User: A tyrosine on a helix of my target, an acetyltransferase, lies amid a binding site edged with glutamates and arginines. The binder is an antibody Fv.

Target: MDINIRELHTLEEWTQSFEVMKALRTNLSLESYLSLRQVMTQEGYQLFGLYAEGELVSLAGIRLCTNLYNGRHVFIYDLVTSPHHRSHGYGERLLTSIHEYGREQGAVLVALESGVARKDAHRFYEERMGYTRRSYSFRKEI

Starting design: VH: QVQLVQSGAEVKKPGASVKVSCKAFGYTYTRYKIHWVRQAPGQGLEWVGWISMEDGKTNYAQKFQGRVTMTRDTSISTAYMELSRLRSDDTAVYYCARESPVLGPLPIWGQGTMVTVSS VL: DIQMTQSPSSVSASVGDRVTIACRASESVSYYLNWYQQRPGKAPQLLIYAADRLQSGVPSRFSGSGSGTDFTLTINSLQPEDFATYYCQQDNSSSTTFGGGTKLEIK

Modelled complex:
Amino acid sequence: MDINIRELHTLEEWTQSFEVMKALRTNLSLESYLSLRQVMTQEGYQLFGLYAEGELVSLAGIRLCTNLYNGRHVFIYDLVTSPHHRSHGYGERLLTSIHEYGREQGAVLVALESGVARKDAHRFYEERMGYTRRSYSFRKEI
Amino acid sequence: QVQLVQSGAEVKKPGASVKVSCKAFGYTYTRYKIHWVRQAPGQGLEWVGWISMEDGKTNYAQKFQGRVTMTRDTSISTAYMELSRLRSDDTAVYYCARESPVLGPLPIWGQGTMVTVSS
Amino acid sequence: DIQMTQSPSSVSASVGDRVTIACRASESVSYYLNWYQQRPGKAPQLLIYAADRLQSGVPSRFSGSGSGTDFTLTINSLQPEDFATYYCQQDNSSSTTFGGGTKLEIK
């Protein structure tokens, strides 16, 4: 199995990634995805893709951050594997590579949020990937 | 955190073979490639090839095809490069370097192994 | 194989100067271009990856730019420790290649 993990930089690469990202961000339109790309990347967002035999099968959207309570860390905004390729460990493989990338860039931890209804994701992070639940996420529309 | 330590200097005669080792410390993961890059005295960097520590697949620069063999022993986290039919213009420092798992740059380098080919 | 051409092959500059080093690929390498510093007698060290991303621990006076075929490494406010040889490297294909190097001499 030929596995390649690369950052997606160009508009064309992001366009080709939309179908995989939409499996996670189900209300996302292609127009919104591409229009947000420029602002997100300017703010430090990085999109990584795992390619299996040349086919894009998994995505990780991250940011290298620094704040007062986590120090230098990776924040994971998006992690998704194509529904057609689940149960091959691609999500775990991509996430493990992101952990290593973070270490290379001076990060001391990795943080994320997962929706309260996403029980399979919670088991994956806690039981398979060794993450710990630490806090609640609160939101308010303004 | 990850460190690559290479075997010591070698002196060889033309026509001989040399095998250089590169041992990784600090991690037990095998999901990376080890590249070999050489530098003749006073010259630039020249890529020789890579080996995947995960599955043992190799990719050699065209110049070295047929003369280089790269292998690995995952139980001791060690990669090897063997270069056969040595000539005087193979005299160089041979570096191993670990590829970043997500982007392909080489953030971690061994200290280099001097291989001298002389009669 | 993708050929990487660096220019200039050497440059002399003073402490405090701004220095630029160019790297040109024989075909597009997208953003898959890295820069290395090699001090005499030492292994190369990664400075810049993915054309413009600064490796952890590298001073902010170093920066990279470009995409496709034309890339630049810039050193702002040159320091004495920046005396070294600089190499670009493409990693767009399974067979990577290095540029010929640029030797930076402090005047």

How do they meet?

Reply: Numbering each chain sequentially, that tyrosine is target Tyr101, contacted by heavy-chain CDR3 and the light-chain framework. Salt bridges reach target Glu7, Arg93, Glu100 and Glu104. All structures and outcomes here are predictions, so experiments could show otherwise.

User: I only have budget for mutants that improve binding. Does heavy-chain arginine 31 to phenylalanine with heavy-chain leucine 103 to aspartate qualify?

Reply: It qualifies; predicted binding goes up. In heavy-chain CDR1, Arg31 sits against target Arg93, a like charge, whereas Phe31 rests on target Arg93 and Thr96 without that repulsion. In heavy-chain CDR3, Asp103 trades leucine's contacts with target Glu7, Phe48 and Tyr101 for contacts with Asn4 and Ile5, hydrogen bonding to the latter's backbone. Heavy-chain Ser100 loses its bond to target Glu104. Either swap could explain the gain, and both carry forward.

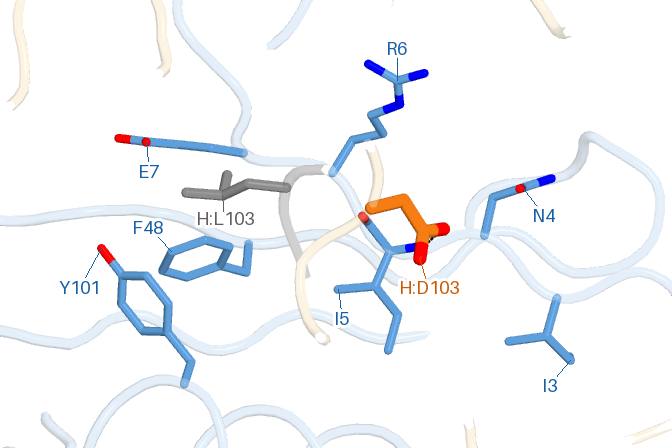
Heavy-chain leucine 103 to aspartate, with the old side chain gray, the new one orange and target residues, including Ile5, Glu7 and Phe48, blue. Here and below, any dashes link polar atoms that lie close in one sampled model; the text goes by what most predictions agree on, which may be fewer bonds.

User: If heavy-chain glutamate 54 to aspartate and light-chain tyrosine 49 to glutamate were the only differences from the best design so far, would binding remain the same?

Reply: No, it is predicted to fall sharply. Heavy-chain Glu54, in CDR2, pairs with target Arg93, while light-chain framework Tyr49 hydrogen bonds to target Tyr101 and lies against it and Gln105. The mutant has no reliable placement, so blaming the shorter acid or the lost ring is inference.

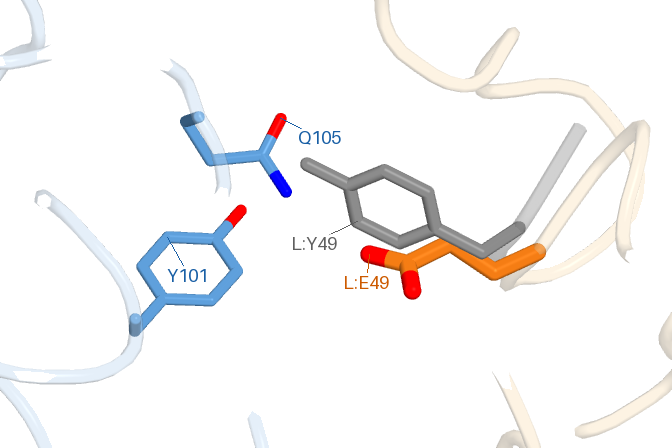
Light-chain tyrosine 49 to glutamate, with target Tyr101 and Gln105.

User: Is heavy-chain phenylalanine 31 to tyrosine an upgrade?

Reply: No, more of a predicted sidegrade. Both rings lie against target Arg93 and Thr96, so the hydroxyl seems to add little, although heavy-chain Tyr27 gains contact with target Arg103. Phenylalanine stays.

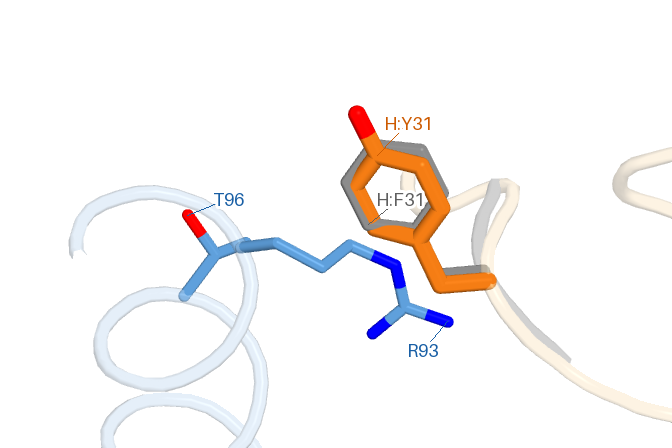
Heavy-chain phenylalanine 31 to tyrosine, with target Arg93 and Thr96.

User: How would binding shift with light-chain arginine 53 to serine?

Reply: It is expected to weaken greatly. This CDR2 arginine forms a salt bridge with target Glu7 and leans on Gln46. Short, neutral serine probably replaces neither contact, though the mutant's bound arrangement is uncertain.

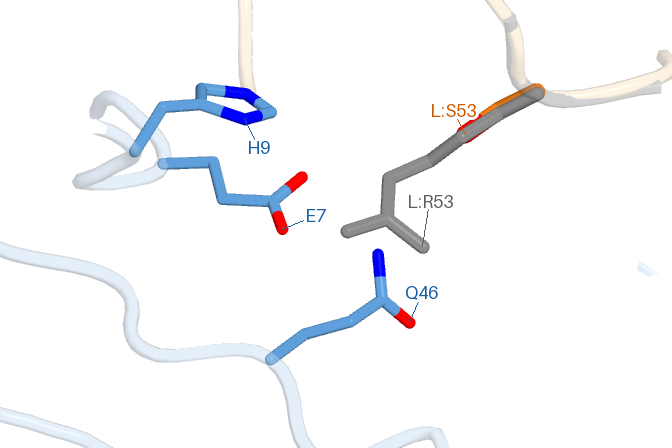
Light-chain arginine 53 to serine, with target Glu7, His9 and Gln46.

User: Does heavy-chain glutamate 54 to isoleucine with light-chain serine 30 to arginine earn a place in my budget?

Reply: It doesn't; predicted binding drops steeply, and no dependable complex emerges. Isoleucine cannot keep the salt bridge to target Arg93, and arginine adds bulk and charge in light-chain CDR1, where serine only grazes target Thr10. Either could be responsible.

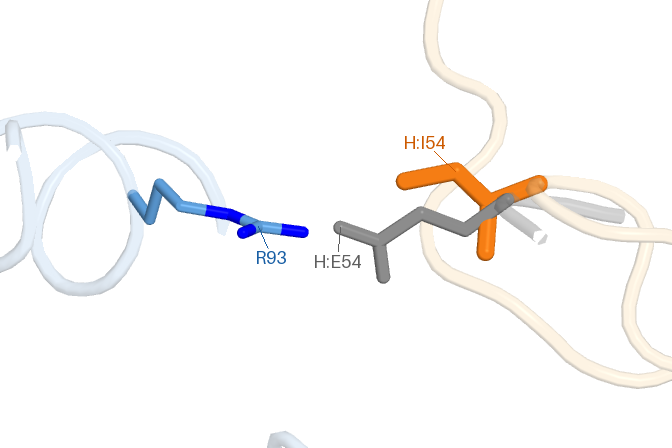
Heavy-chain glutamate 54 to isoleucine, with target Arg93.

User: Would binding hold steady with just heavy-chain isoleucine 108 to asparagine and light-chain arginine 53 to asparagine?

Reply: No, computed binding decreases greatly, and the new contacts are unresolved. Heavy-chain Ile108, in CDR3, only brushes target Glu104. Losing the charge facing target Glu7 may be enough, as serine at light-chain 53 suggests, but the heavy-chain swap could contribute.

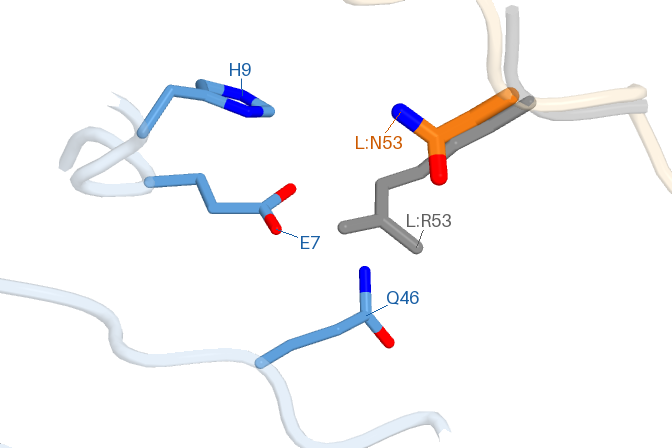
Light-chain arginine 53 to asparagine, with target Glu7, His9 and Gln46.

User: Is heavy-chain phenylalanine 31 to glutamate an upgrade?

Reply: No, a predicted downgrade. Glutamate touches target Arg93 without forming a salt bridge and lets go of Thr96. Heavy-chain Tyr29 also loses its packing against target Ser97, and heavy-chain Arg98 its bridge to target Glu100. A broad ring apparently suits this patch better than an opposite charge.

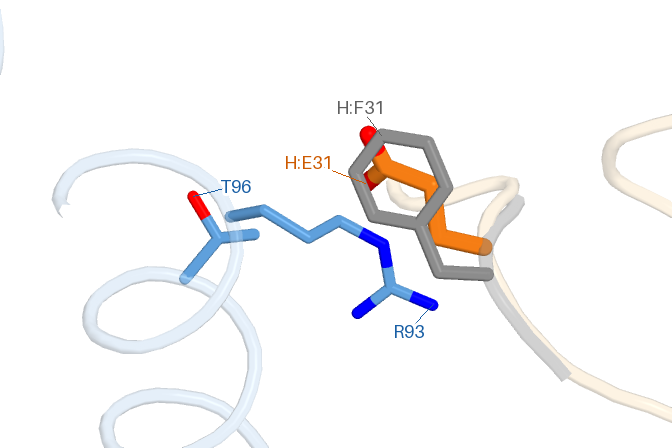
Heavy-chain phenylalanine 31 to glutamate, with target Arg93 and Thr96.

User: How would binding respond to heavy-chain proline 107 to tyrosine plus light-chain tyrosine 49 to threonine?

Reply: It is predicted to weaken severely, with no trustworthy bound structure. Heavy-chain Pro107 scarcely meets target Glu104 but may shape CDR3, and threonine is probably too short to cover target Tyr101 and Gln105 as tyrosine does. These effects cannot be separated here.

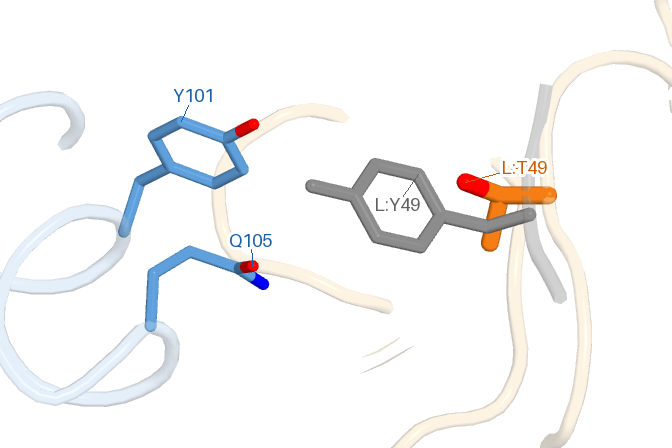
Light-chain tyrosine 49 to threonine, with target Tyr101 and Gln105.

User: Does heavy-chain tyrosine 29 to serine with heavy-chain aspartate 103 to leucine qualify for the budget?

Reply: It doesn't; modelled binding goes down. The CDR1 tyrosine covers target Thr96, Ser97 and Glu100 and hydrogen bonds to Ser97, while serine hardly reaches that helix. Leucine gives up the bonds to the backbone of target Ile5 and only skims the strand. Heavy-chain Ser100 regains its bond to target Glu104, apparently too little to compensate.

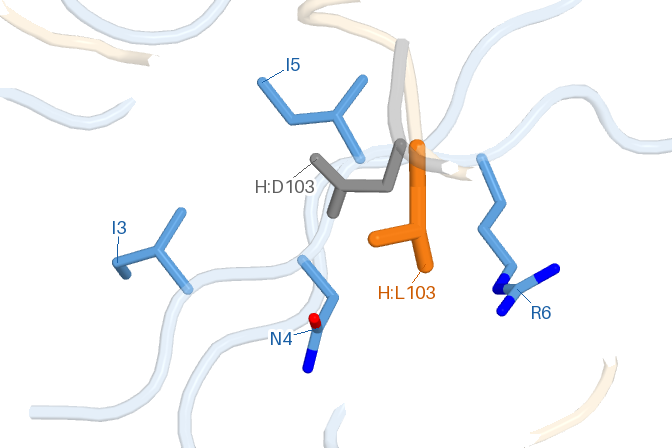
Heavy-chain aspartate 103 to leucine, with target Asn4, Ile5 and Arg6.

User: If light-chain aspartate 52 to serine were the only difference, would binding remain the same?

Reply: No, it is predicted to increase. Neither residue at this CDR2 position keeps contact with the target, though light-chain Tyr32 now meets target His9. The contacts offer no direct explanation; removing an acid beside light-chain Arg53 might favor its pairing with target Glu7. The swap joins the best design so far.

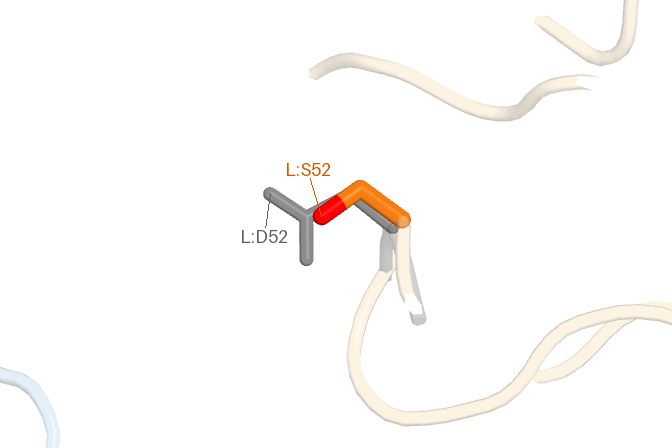
Light-chain aspartate 52 to serine, with no target residue near enough to draw.

User: Is heavy-chain arginine 98 to methionine with light-chain serine 56 to glycine an upgrade?

Reply: No, a large predicted downgrade, with the binder's placement uncertain. Methionine lacks the charge that links this CDR3 arginine to target Glu100 and Glu104. Light-chain Ser56, in CDR2, touches target Gln105 and bonds to it through its own backbone, which glycine might loosen.

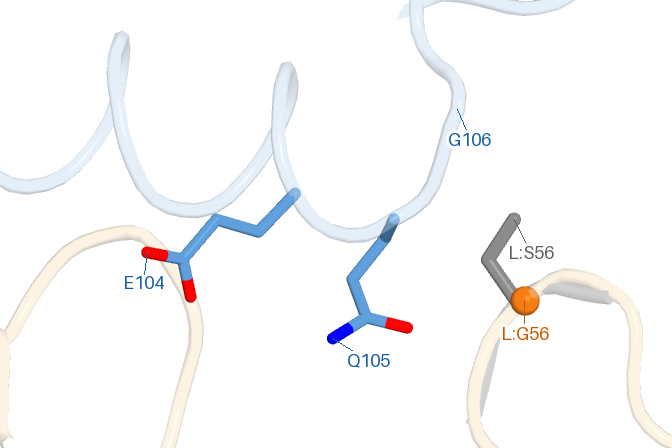
Light-chain serine 56 to glycine, laid onto the earlier design's pose, with target Glu104, Gln105 and Gly106.

User: How would binding shift with light-chain tyrosine 49 to leucine?

Reply: It is expected to weaken greatly. Leucine keeps none of tyrosine's contacts with target Tyr101 and Gln105, and light-chain Ser56 loses its bond to target Gln105. Hydrophobicity alone seems no substitute for the ring's reach and hydroxyl.

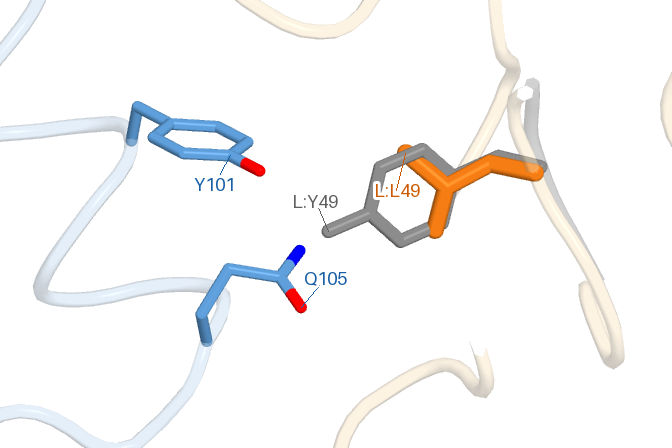
Light-chain tyrosine 49 to leucine, with target Tyr101 and Gln105.

User: Is light-chain serine 30 to isoleucine worth my budget?

Reply: It isn't; predicted binding falls a long way. Both residues merely graze target Thr10, so the contacts don't explain it. This also cautions against blaming heavy-chain 54 alone for the earlier mutant that changed both positions.

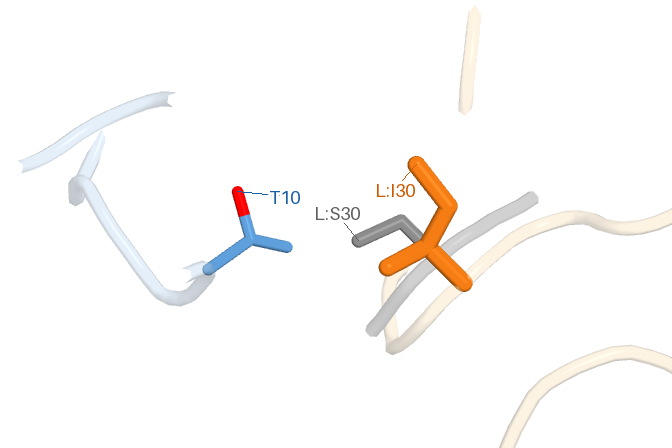
Light-chain serine 30 to isoleucine, with target Thr10.

User: Would binding stay the same with only heavy-chain serine 100 to alanine and light-chain serine 56 to alanine?

Reply: No, computed binding decreases. Heavy-chain Ala100, in CDR3, loses serine's faint contact with target Tyr101 and Glu104. Light-chain Ala56 loses the backbone bond to target Gln105 and only brushes it and Glu104. Either loss may matter.

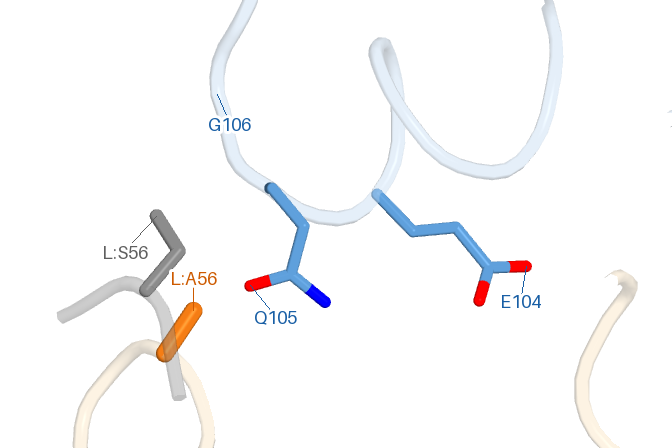
Light-chain serine 56 to alanine, with target Glu104, Gln105 and Gly106.

User: Is heavy-chain arginine 98 to tyrosine with light-chain tyrosine 49 to leucine an upgrade?

Reply: No, a severe predicted downgrade, without a credible bound arrangement. The leucine is already costly alone, so any added cost of removing the charge facing target Glu100 and Glu104 is unknown.

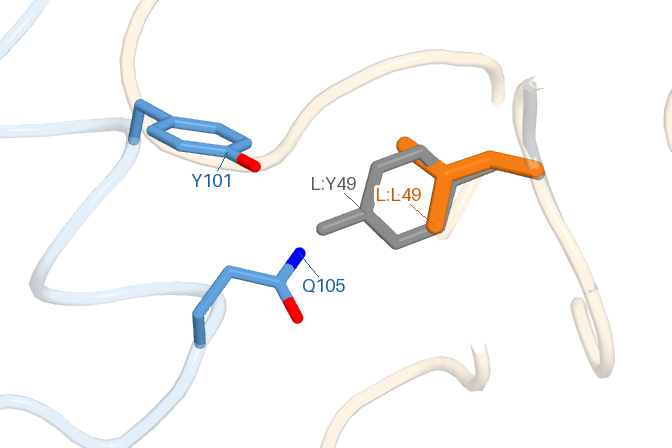
Light-chain tyrosine 49 to leucine, laid onto the earlier design's pose, with target Tyr101 and Gln105.

User: How would light-chain arginine 53 to serine shift binding now that light-chain 52 is serine?

Reply: Again, it is predicted to weaken greatly. Here the modelled serine makes no lasting target contact, forfeiting both Glu7 and Gln46. Arginine's length and charge seem needed with or without the neighboring acid.

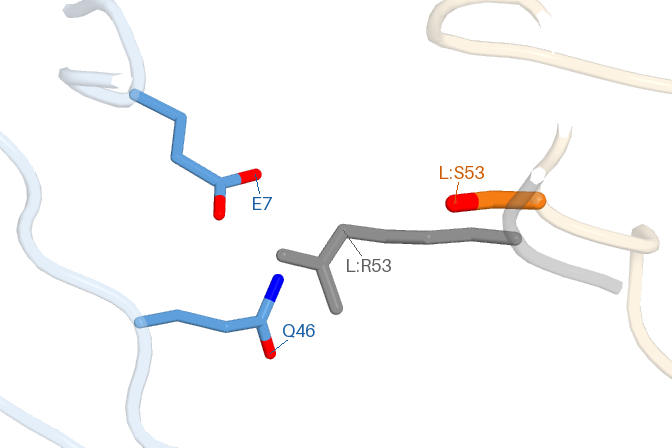
Light-chain arginine 53 to serine, with target Glu7 and Gln46.

User: Does light-chain glutamine 55 to asparagine with light-chain aspartate 91 to serine qualify for the budget?

Reply: It qualifies; predicted binding rises. Light-chain Asn55, in CDR2, keeps the hydrogen bond to target Gln105. Light-chain Ser91, in CDR3, bonds through its backbone to target Arg6, whereas the aspartate in the best design so far has no stable contact. Heavy-chain Asp103 loses some contact with target Asn4 and Ile5 and bonds to the backbone of Glu7, despite the like charge. Neither swap gets sole credit, and both are kept.

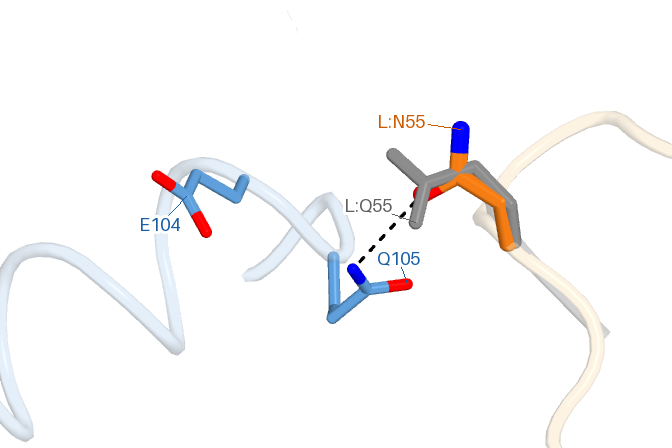
Light-chain glutamine 55 to asparagine, with target Glu104 and Gln105.

User: Which design ranks best overall?

Reply: That last mutant, predicted to bind far better than the start, with a confidently modelled interface. It carries heavy-chain Phe31 and Asp103 and light-chain Ser52, Asn55 and Ser91.

Its sequence: VH: QVQLVQSGAEVKKPGASVKVSCKAFGYTYTFYKIHWVRQAPGQGLEWVGWISMEDGKTNYAQKFQGRVTMTRDTSISTAYMELSRLRSDDTAVYYCARESPVDGPLPIWGQGTMVTVSS VL: DIQMTQSPSSVSASVGDRVTIACRASESVSYYLNWYQQRPGKAPQLLIYAASRLNSGVPSRFSGSGSGTDFTLTINSLQPEDFATYYCQQSNSSSTTFGGGTKLEIK

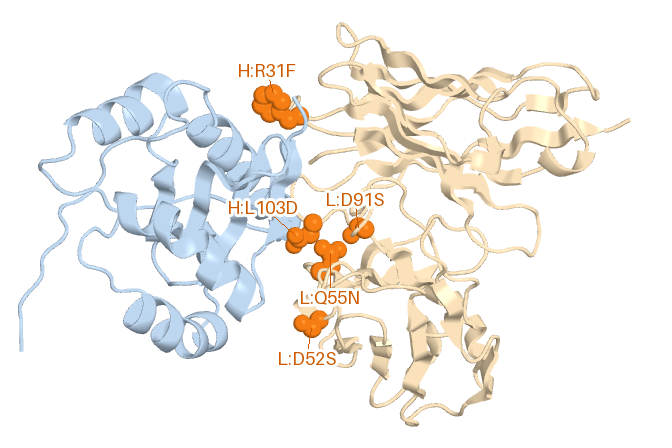
The final complex, with the target pale blue, the binder pale orange and side chains that differ from the start as orange spheres.

User: What does this target want from a binder?

Reply: The predictions most clearly favor light-chain Tyr49 against target Tyr101 and Gln105, light-chain Arg53 opposite target Glu7, and an aromatic ring at heavy-chain 31 over target Arg93 and Thr96. Heavy-chain Pro101 and Val102, never varied, supply nonpolar packing around target Tyr101.

On the weaker evidence of paired swaps, they favor heavy-chain Arg98 facing target Glu100 and Glu104, heavy-chain Glu54 facing target Arg93, heavy-chain Tyr29 on the helix and heavy-chain Asp103 along the strand. Small polar light-chain residues also fit: Asn55 and Ser56 by target Gln105, and Ser91 by target Arg6.

They prefer serine to aspartate at light-chain 52, and disfavor bulk at light-chain 30, glutamate at heavy-chain 31, and giving up the ring at light-chain 49 or the long, positive side chain at light-chain 53.